# A nanobody against the right origin-binding protein

The surface covered by the binder lay near the N-terminus of the right origin-binding protein of Enterobacterales. It comprised helical segments and an adjoining loop, with aromatic and aliphatic side chains flanked by charged ones. All structures and binding outcomes described here were computed, and none came from an experiment.

Target sequence: MTNEDIFFIEELIEWVEIHLETRPNLDEVARISGYSKWHLQRKFKRITGIQLATYIRSRILTRAAVALRITHRSIIDISDELGFDSQQTFTRMFKQRFWHHAESLPFHG

Starting nanobody: QVQLVESGGGSVQAGGSLRLSCAASGNVSIIKLMGWFRQGPGKEREGVASIYTRDGRTYYTDSVKGRFTISQDNAKNTIYLQMNSLKPEDTAMYFCAGKTLVGGNRLNPNTFDYWGRGTQVTVSS

In silico complex, binder last:
Amino acid sequence: MTNEDIFFIEELIEWVEIHLETRPNLDEVARISGYSKWHLQRKFKRITGIQLATYIRSRILTRAAVALRITHRSIIDISDELGFDSQQTFTRMFKQRFWHHAESLPFHG
Amino acid sequence: QVQLVESGGGSVQAGGSLRLSCAASGNVSIIKLMGWFRQGPGKEREGVASIYTRDGRTYYTDSVKGRFTISQDNAKNTIYLQMNSLKPEDTAMYFCAGKTLVGGNRLNPNTFDYWGRGTQVTVSS
């Protein structure tokens, strides 16, 4: 593990935050970074302990949770903004990530 | 987002020099690597040189090493390409490009996110 690897992972995390609304996938991150998908995921996991795809999904869902608590926006609007194909897919992934908090989240802020 | 504007292209005799400039504007803090690319007649776009905006490390394709120098002025959000000892094969449209995440390929055009319109460099024998 090198300083350049740590620096890259820090920049990747920043990049993900800036681009969350486009719902970046592993293919796009690999293309942008210049690493293969396998190398990218291995490097990310070695440094952070988490698979990159899992990290990105968690960040998208966390932003959705914050938006639901502090805005008047509907689940459908937030799901569409974050690029989910359906509200059902979003709701299932959201419950899976935030099971113990799902009933306490407001649908408006 | 980010806009890139090249200048400094033109015509010059073989052995001469030109200096290209590329000014970046907009949300420039997201650009982590800037570079110069070129596309000659009937050829694919190729990387020429690139520079990390944070620490100034540079990369060059082999055919320009010792002749071209990339540099930056971060106060002006501008990079430069000093081209010396120019050859007819350097004739191309030169493009400025910016990259927001830098892993492997520092000179592969497919990994760059932002592009200028290009400036023509013509080297006559």
């Amino acid at each position: 593990m090198t300083n350049e690897d740590i620096f890259f992972i820090e920049e990747l995390i920043e990049w993900v935050e800036i681009h969350l609304e486009t719902r970046p996938n592993l293919d796009e991150v690999a293309r942008i970074s210049g690493y293969s998908k396998w190398h990218l995921q291995r490097k990310f996991k070695r440094i952070t302990g988490i698979q990159l795809a899992t990290y990105i999904r968690s960040r998208i869902l966390t932003r959705a949770a914050v938006a639901l608590r502090i805005t008047h926006r509907s689940i459908i609007d937030i799901s569409d903004e974050l690029g989910f194909d359906s509200q059902q897919t979003f709701t299932r992934m959201f419950k899976q990530r935030f099971w113990h908090h799902a009933e306490s989240l407001p649908f408006h802020g | 987002q980010v806009q890139l504007v090249e200048s400094g292209g033109g015509s010059v005799q073989a052995g001469g020099s030109l200096r290209l400039s590329c000014a970046a504007s907009g949300n420039v803090s997201i650009i982590k690597l800037m570079g110069w690319f070129r596309q000659g007649p009937g050829k694919e776009r190729e990387g020429v040189a690139s520079i990390y905006t944070r620490d100034g490390r540079t990369y060059y394709t082999d055919s320009v090493k010792g002749r071209f120098t990339i540099s930056q002025d971060n106060a002006k959000n501008t990079i430069y390409l000093q081209m010396n000892s120019l050859k007819p094969e350097d004739t191309a449209m030169y493009f400025c490009a910016g990259k927001t995440l830098v892993g492997g390929n520092r000179l592969n055009p497919n990994t760059f996110d932002y592009w200028g319109r290009g400036t023509q460099v013509t080297v006559s024998s």

Residues were numbered sequentially along each chain, without an antibody numbering scheme. Each round made substitutions in the reference, meaning the best design up to that point, and compared the variant with it.

## 1. R106G

What R106G produced was weaker predicted binding. In the starting design, R106 of CDR3 formed a salt bridge with target E4. Glycine removed that charge and probably loosened the loop, and the variant had no reliable pose. The starting design remained the reference.

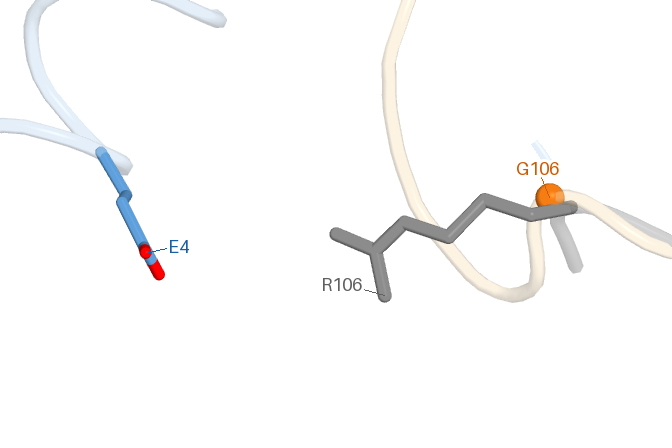
R106G beside target E4, with the old side chain in gray, the new one in orange and target residues in blue. The close-ups each come from a single predicted structure, whose polar contacts are dashed; the description keeps to bonds found in a majority of the models.

## 2. R54Y

R54Y was expected to weaken the complex and was not kept. R54, in CDR2, had rested against target F7. Tyrosine can also pack against an aromatic ring, yet the variant could not be placed with confidence. Arginine's flexibility, or its charge near the target's glutamates, may have mattered.

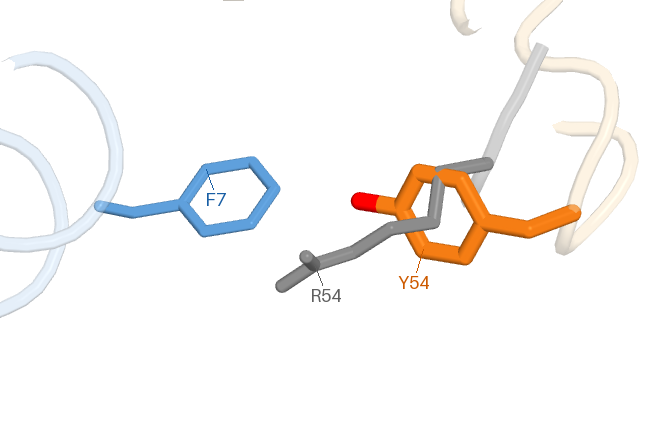
R54Y with target F7.

## 3. G103S

G103S seemed unfavorable to predicted binding, so the reference stood. G103, in CDR3, had made a backbone-to-backbone hydrogen bond with target S33. Serine has the same backbone groups, but no dependable pose emerged. Perhaps the loop needed glycine's small size or its freedom to bend.

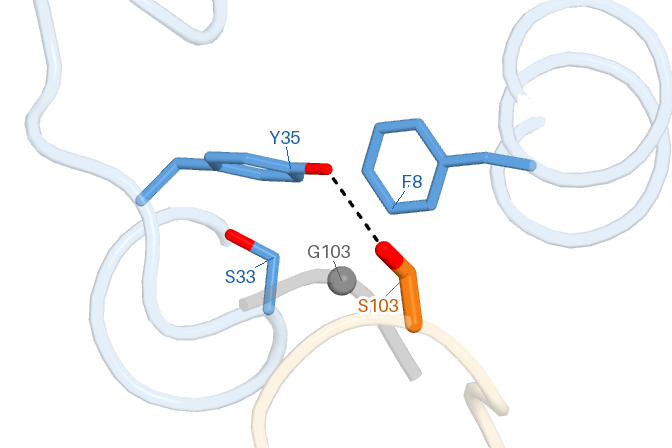
G103S with target F8, S33 and Y35.

## 4. D55N and G104S

Together, D55N and G104S seemed to enhance computed affinity. Position 55, in CDR2, made no steady target contact before or after losing its negative charge. In CDR3, S104 kept glycine's backbone hydrogen bond with target S33, added one to the backbone of target G34, and packed against target Y35. Binder D113 also gained a salt bridge with target R31.

The local contacts pointed toward serine, but removing an acid near an acidic surface could also have helped, and neither substitution was tried alone. This variant became the reference.

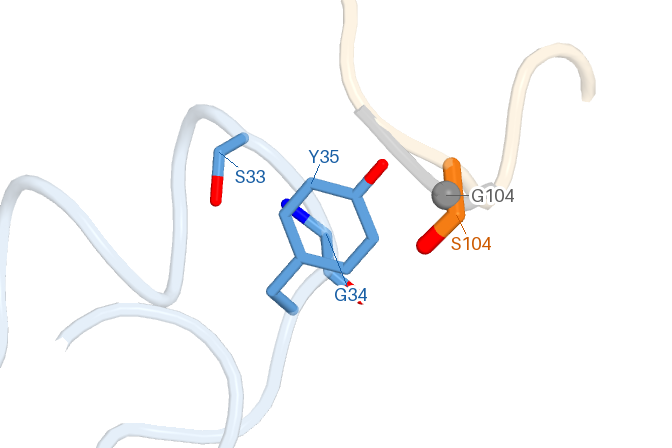
G104S with target S33, G34 and Y35.

## 5. Y52I

Predicted binding strength for the Y52I variant was lower than for the reference. Y52, in CDR2, had packed against target F7, whereas isoleucine made no lasting contact. The backbone hydrogen bond between binder G103 and target S33 also disappeared. The shorter, branched side chain probably could not reach as far as the ring had, and tyrosine was retained.

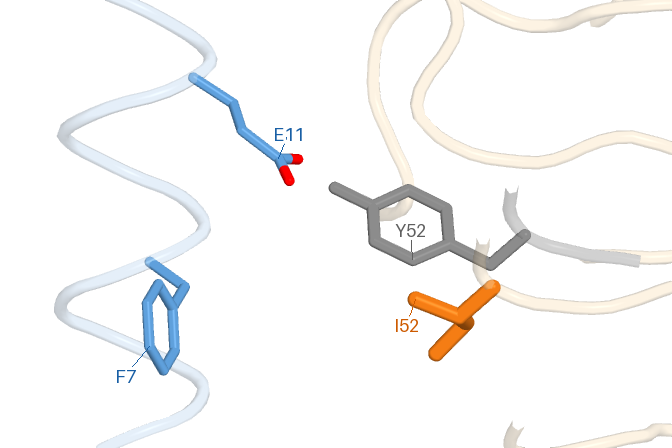
Y52I with target F7 and E11.

## 6. K99R

What K99R produced was much tighter predicted binding. K99, in CDR3, had hydrogen-bonded to the backbone of target I32, and arginine reached the backbones of both I32 and S33. Its broad guanidinium group likely suited the carbonyls exposed at the end of this target helix.

Elsewhere, binder R54 gained a salt bridge with target E11 and binder T111 packed against target R31, while binder S104 lost its bond to target G34. The variant became the reference.

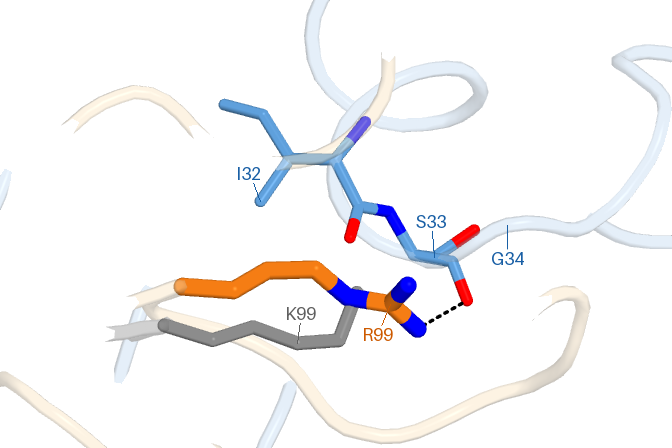
K99R with target I32, S33 and G34.

## 7. V102S

V102S was expected to strengthen the complex. V102, in CDR3, had only grazed target F8 and S33. Serine hydrogen-bonded to target E11 through both its backbone and its side chain, so a small donor apparently served this position better than a hydrophobic group with little to cover.

Nearby contacts rearranged. Binder R54 moved its salt bridge from target E11 to E4, and binder K32 packed against E11. Binder Y52 lost a hydrogen bond to E11, and binder R57 lost its salt bridge with E4. V102S was carried into the reference.

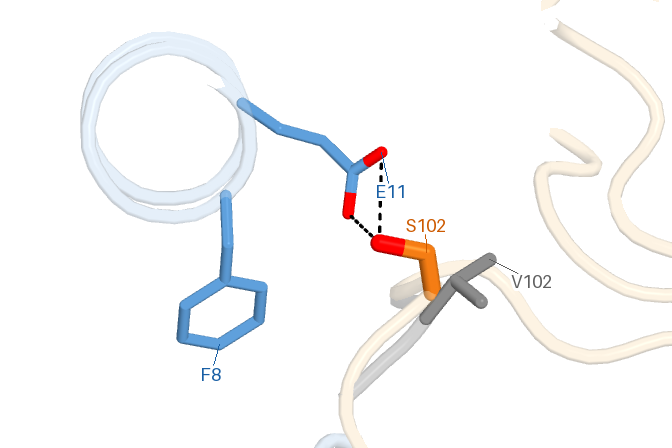
V102S with target F8 and E11.

## 8. G103D

G103D seemed strongly unfavorable to predicted binding and was discarded. In the reference, G103 now only brushed target F8, S33 and Y35, yet aspartate left the binder without a credible pose. A carboxylate would be costly to bury beside aromatic rings, although the earlier serine result suggested that charge was not the whole problem.

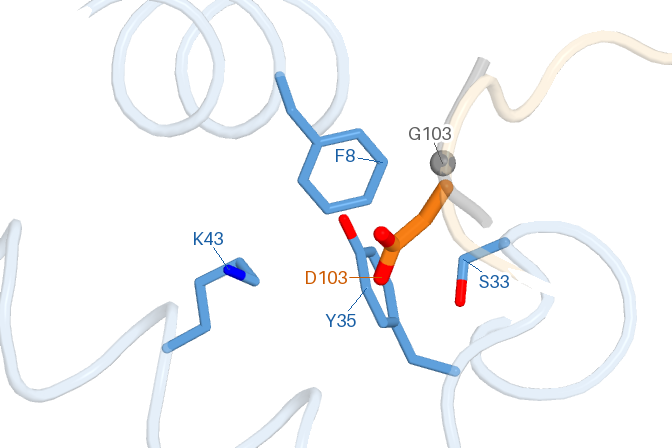
G103D laid onto the earlier design's pose, with target F8, S33, Y35 and K43.

## 9. G103F

G103F seemed to diminish computed affinity sharply, and glycine stayed. A phenyl ring might have turned the light contacts with target F8 and Y35 into aromatic packing, but no reliable pose was found. Polar, charged and hydrophobic replacements had now all fared worse, which suggested a limit set by space or backbone shape.

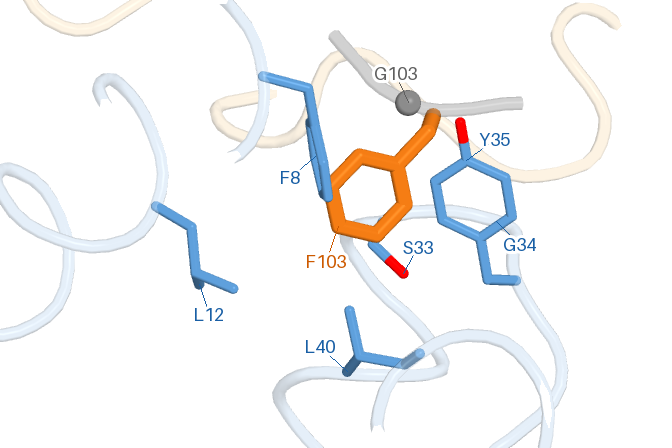
G103F laid onto the earlier design's pose, with target F8, L12, S33, G34, Y35 and L40.

## 10. R54W and S102K

Predicted binding strength for the variant with R54W and S102K was far below that of the reference. R54 had paired with target E4 and packed against F7, while S102 had hydrogen-bonded to target E11.

The variant adopted a different pose. W54 lay against target E14, W15 and I18, while K102 made a backbone hydrogen bond with target S33 and packed against G34 and Y35. These contacts apparently did not compensate for the original arrangement. The loss could not be assigned to either substitution, and neither was kept.

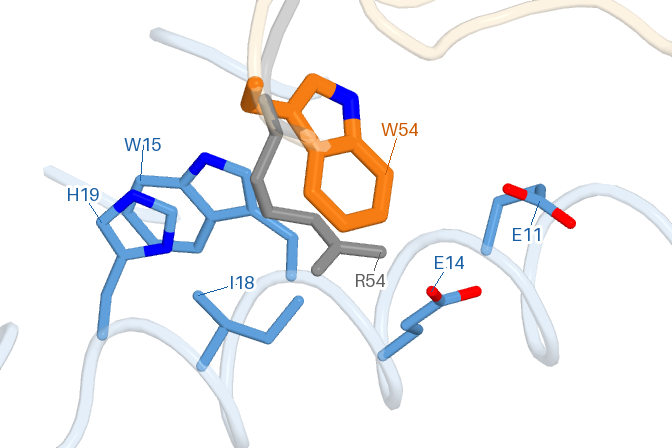
R54W, with the old binder laid onto the new pose, beside target E11, E14, W15, I18 and H19.

## 11. R54K and L101F

What R54K and L101F produced together was far weaker predicted binding, with no trustworthy pose. Lysine kept the charge that had paired with target E4, but lacked arginine's flat group for packing against F7. L101, in CDR3, had nestled among target F8, E11, L12, W15, I32 and S33, where a rigid ring may have been too bulky. Either change could have been responsible, and the reference was unchanged.

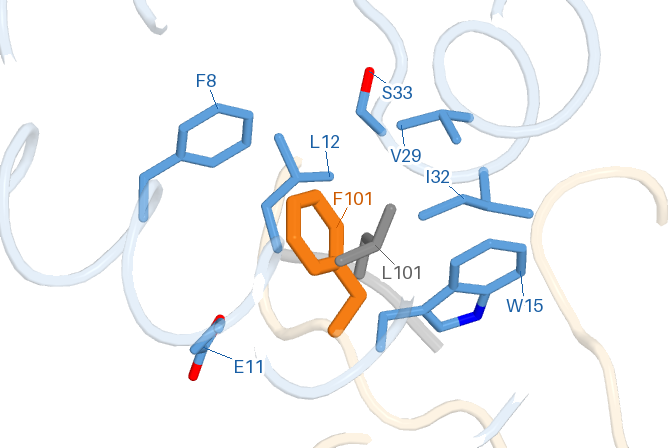
L101F with target F8, E11, L12, W15, V29, I32 and S33.

## 12. T111N

T111N was expected to leave the complex about as stable as before. T111, in CDR3, had packed against target R31, and asparagine instead hydrogen-bonded to that residue's backbone. The two interactions appeared to be of similar value. The reference kept threonine.

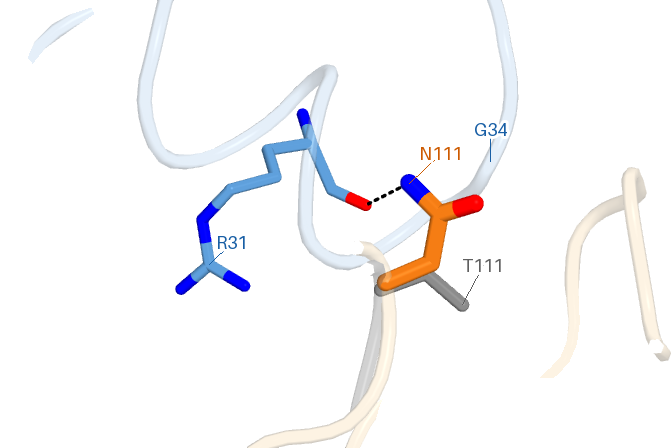
T111N with target R31 and G34.

## 13. S102Q

S102Q seemed unfavorable to predicted binding. Glutamine preserved the backbone hydrogen bond to target E11 but lost the one made by serine's side chain, perhaps because its donor sat too far out.

Binder Y52 and R57 regained their contacts with target E11 and E4, respectively. However, binder R54 lost its salt bridge with E4, and binder R99 lost its bond to the target S33 backbone. Serine was retained.

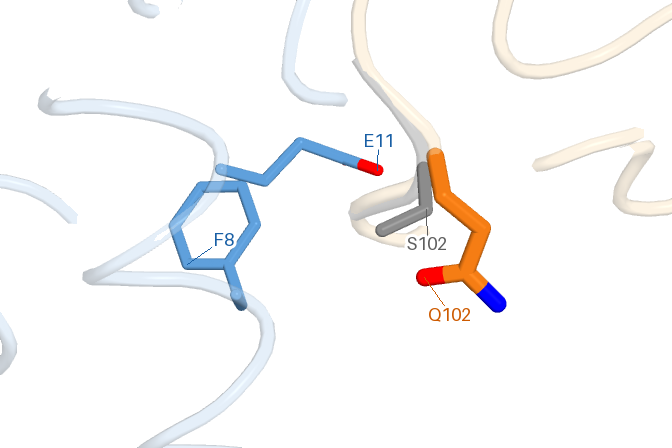
S102Q with target F8 and E11.

## 14. R99A

R99A seemed to diminish computed affinity greatly and was dropped. R99 had hydrogen-bonded to the backbones of target I32 and S33 and packed against I32. Alanine made no steady contact, and the pose shifted.

Binder R54, T100 and L101 lost their contacts with target E4, W15 and S33, respectively. New contacts from binder I30, K32 and Y52, to target I18, E14 and E11 in that order, did not make up the difference. Arginine had probably helped hold the whole binder in position.

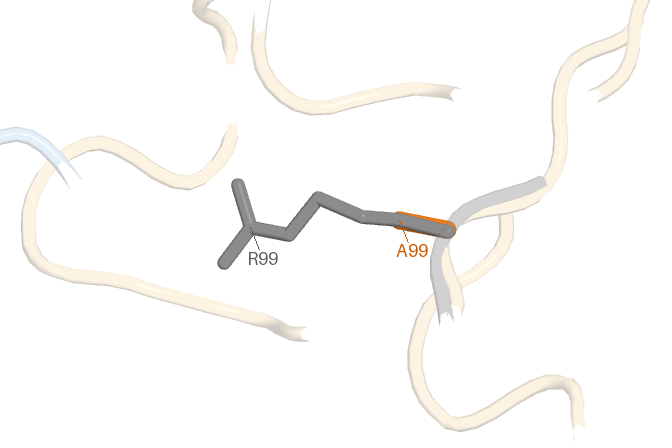
R99A, with the old binder laid onto the new pose and no target residue close enough to be drawn.

## 15. L101K

Predicted binding strength for the L101K variant was much lower than for the reference, and its pose was unresolved. Leucine had filled the largely hydrophobic site formed by target F8, L12, W15 and I32. Lysine would probably have buried a charge there, at a cost that nearby target E11 could not offset. Leucine stayed.

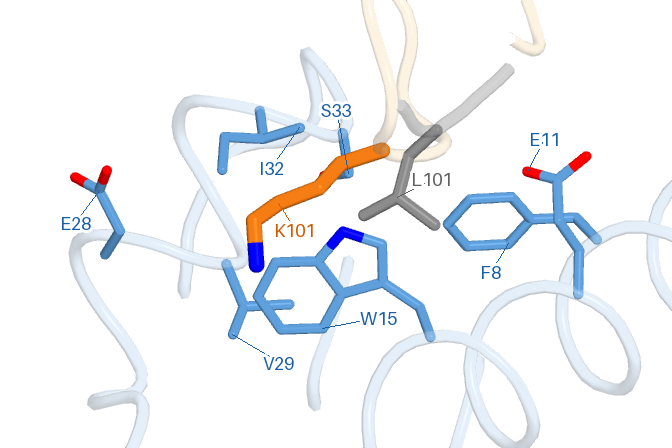
L101K laid onto the earlier design's pose, with target F8, E11, W15, E28, V29, I32 and S33.

## 16. N55S

What N55S produced was essentially unaltered predicted binding. N55 had only skimmed target E4, and serine made no steady contact, although binder R57 recovered its salt bridge with E4. This peripheral position appeared to accept either small, neutral side chain. The reference kept asparagine.

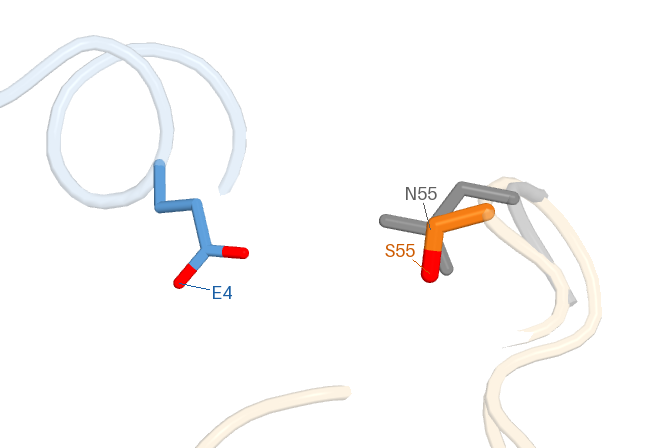
N55S with target E4.

## 17. T100V and G103Y

T100V with G103Y was expected to weaken the complex severely, and no convincing pose remained. Valine lacked the hydroxyl of T100, a CDR3 residue that had hydrogen-bonded to target W15. Tyrosine put a large ring where glycine had lightly touched target F8, S33 and Y35. Earlier results made position 103 a plausible cause, but the effect of T100V was not isolated. Neither substitution was kept.

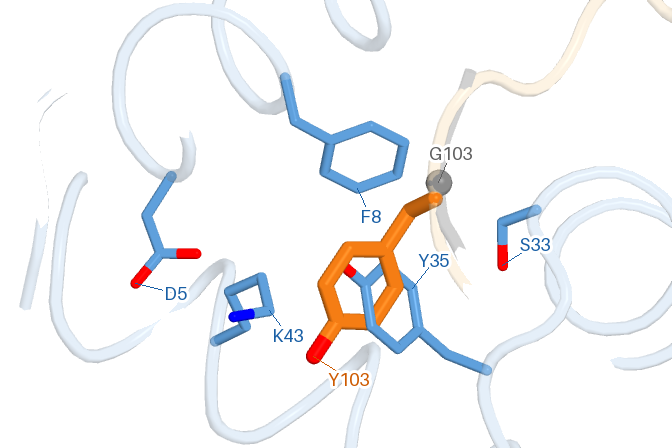
G103Y laid onto the earlier design's pose, with target D5, F8, S33, Y35 and K43.

## What the predictions favored

The best design was the reference established in round 7, carrying D55N, K99R, V102S and G104S. It had a confidently modelled interface and was predicted to bind far better than the starting nanobody.

Final nanobody: QVQLVESGGGSVQAGGSLRLSCAASGNVSIIKLMGWFRQGPGKEREGVASIYTRNGRTYYTDSVKGRFTISQDNAKNTIYLQMNSLKPEDTAMYFCAGRTLSGSNRLNPNTFDYWGRGTQVTVSS

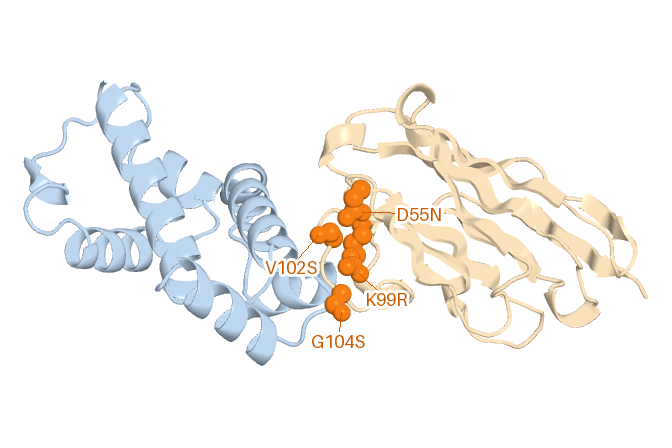
The whole final complex, with the target in pale blue, the binder in pale orange and side chains that differ from the start as orange spheres.

CDR3 carried most of the interface. The predictions favored leucine at binder position 101, filling the hydrophobic site among target F8, L12, W15 and I32. Around it, they favored arginine at 99 for the target I32 and S33 backbones, a short hydroxyl side chain at 102 for target E11, and glycine at 103. Binder T100 bonded to target W15 and binder S104 met target S33 and Y35, though neither position was varied alone.

At the edges, the predictions favored keeping binder Y52 and R54 near target F7, with arginine also pairing with target E4. R106 was preferred to glycine in the starting design. Binder positions 55 and 111 tolerated the neutral polar alternatives tried. The changes to avoid, according to the predictions, were a positive charge at 101, a truncated side chain at 99, a longer one at 102, and any of the tested replacements for glycine at 103.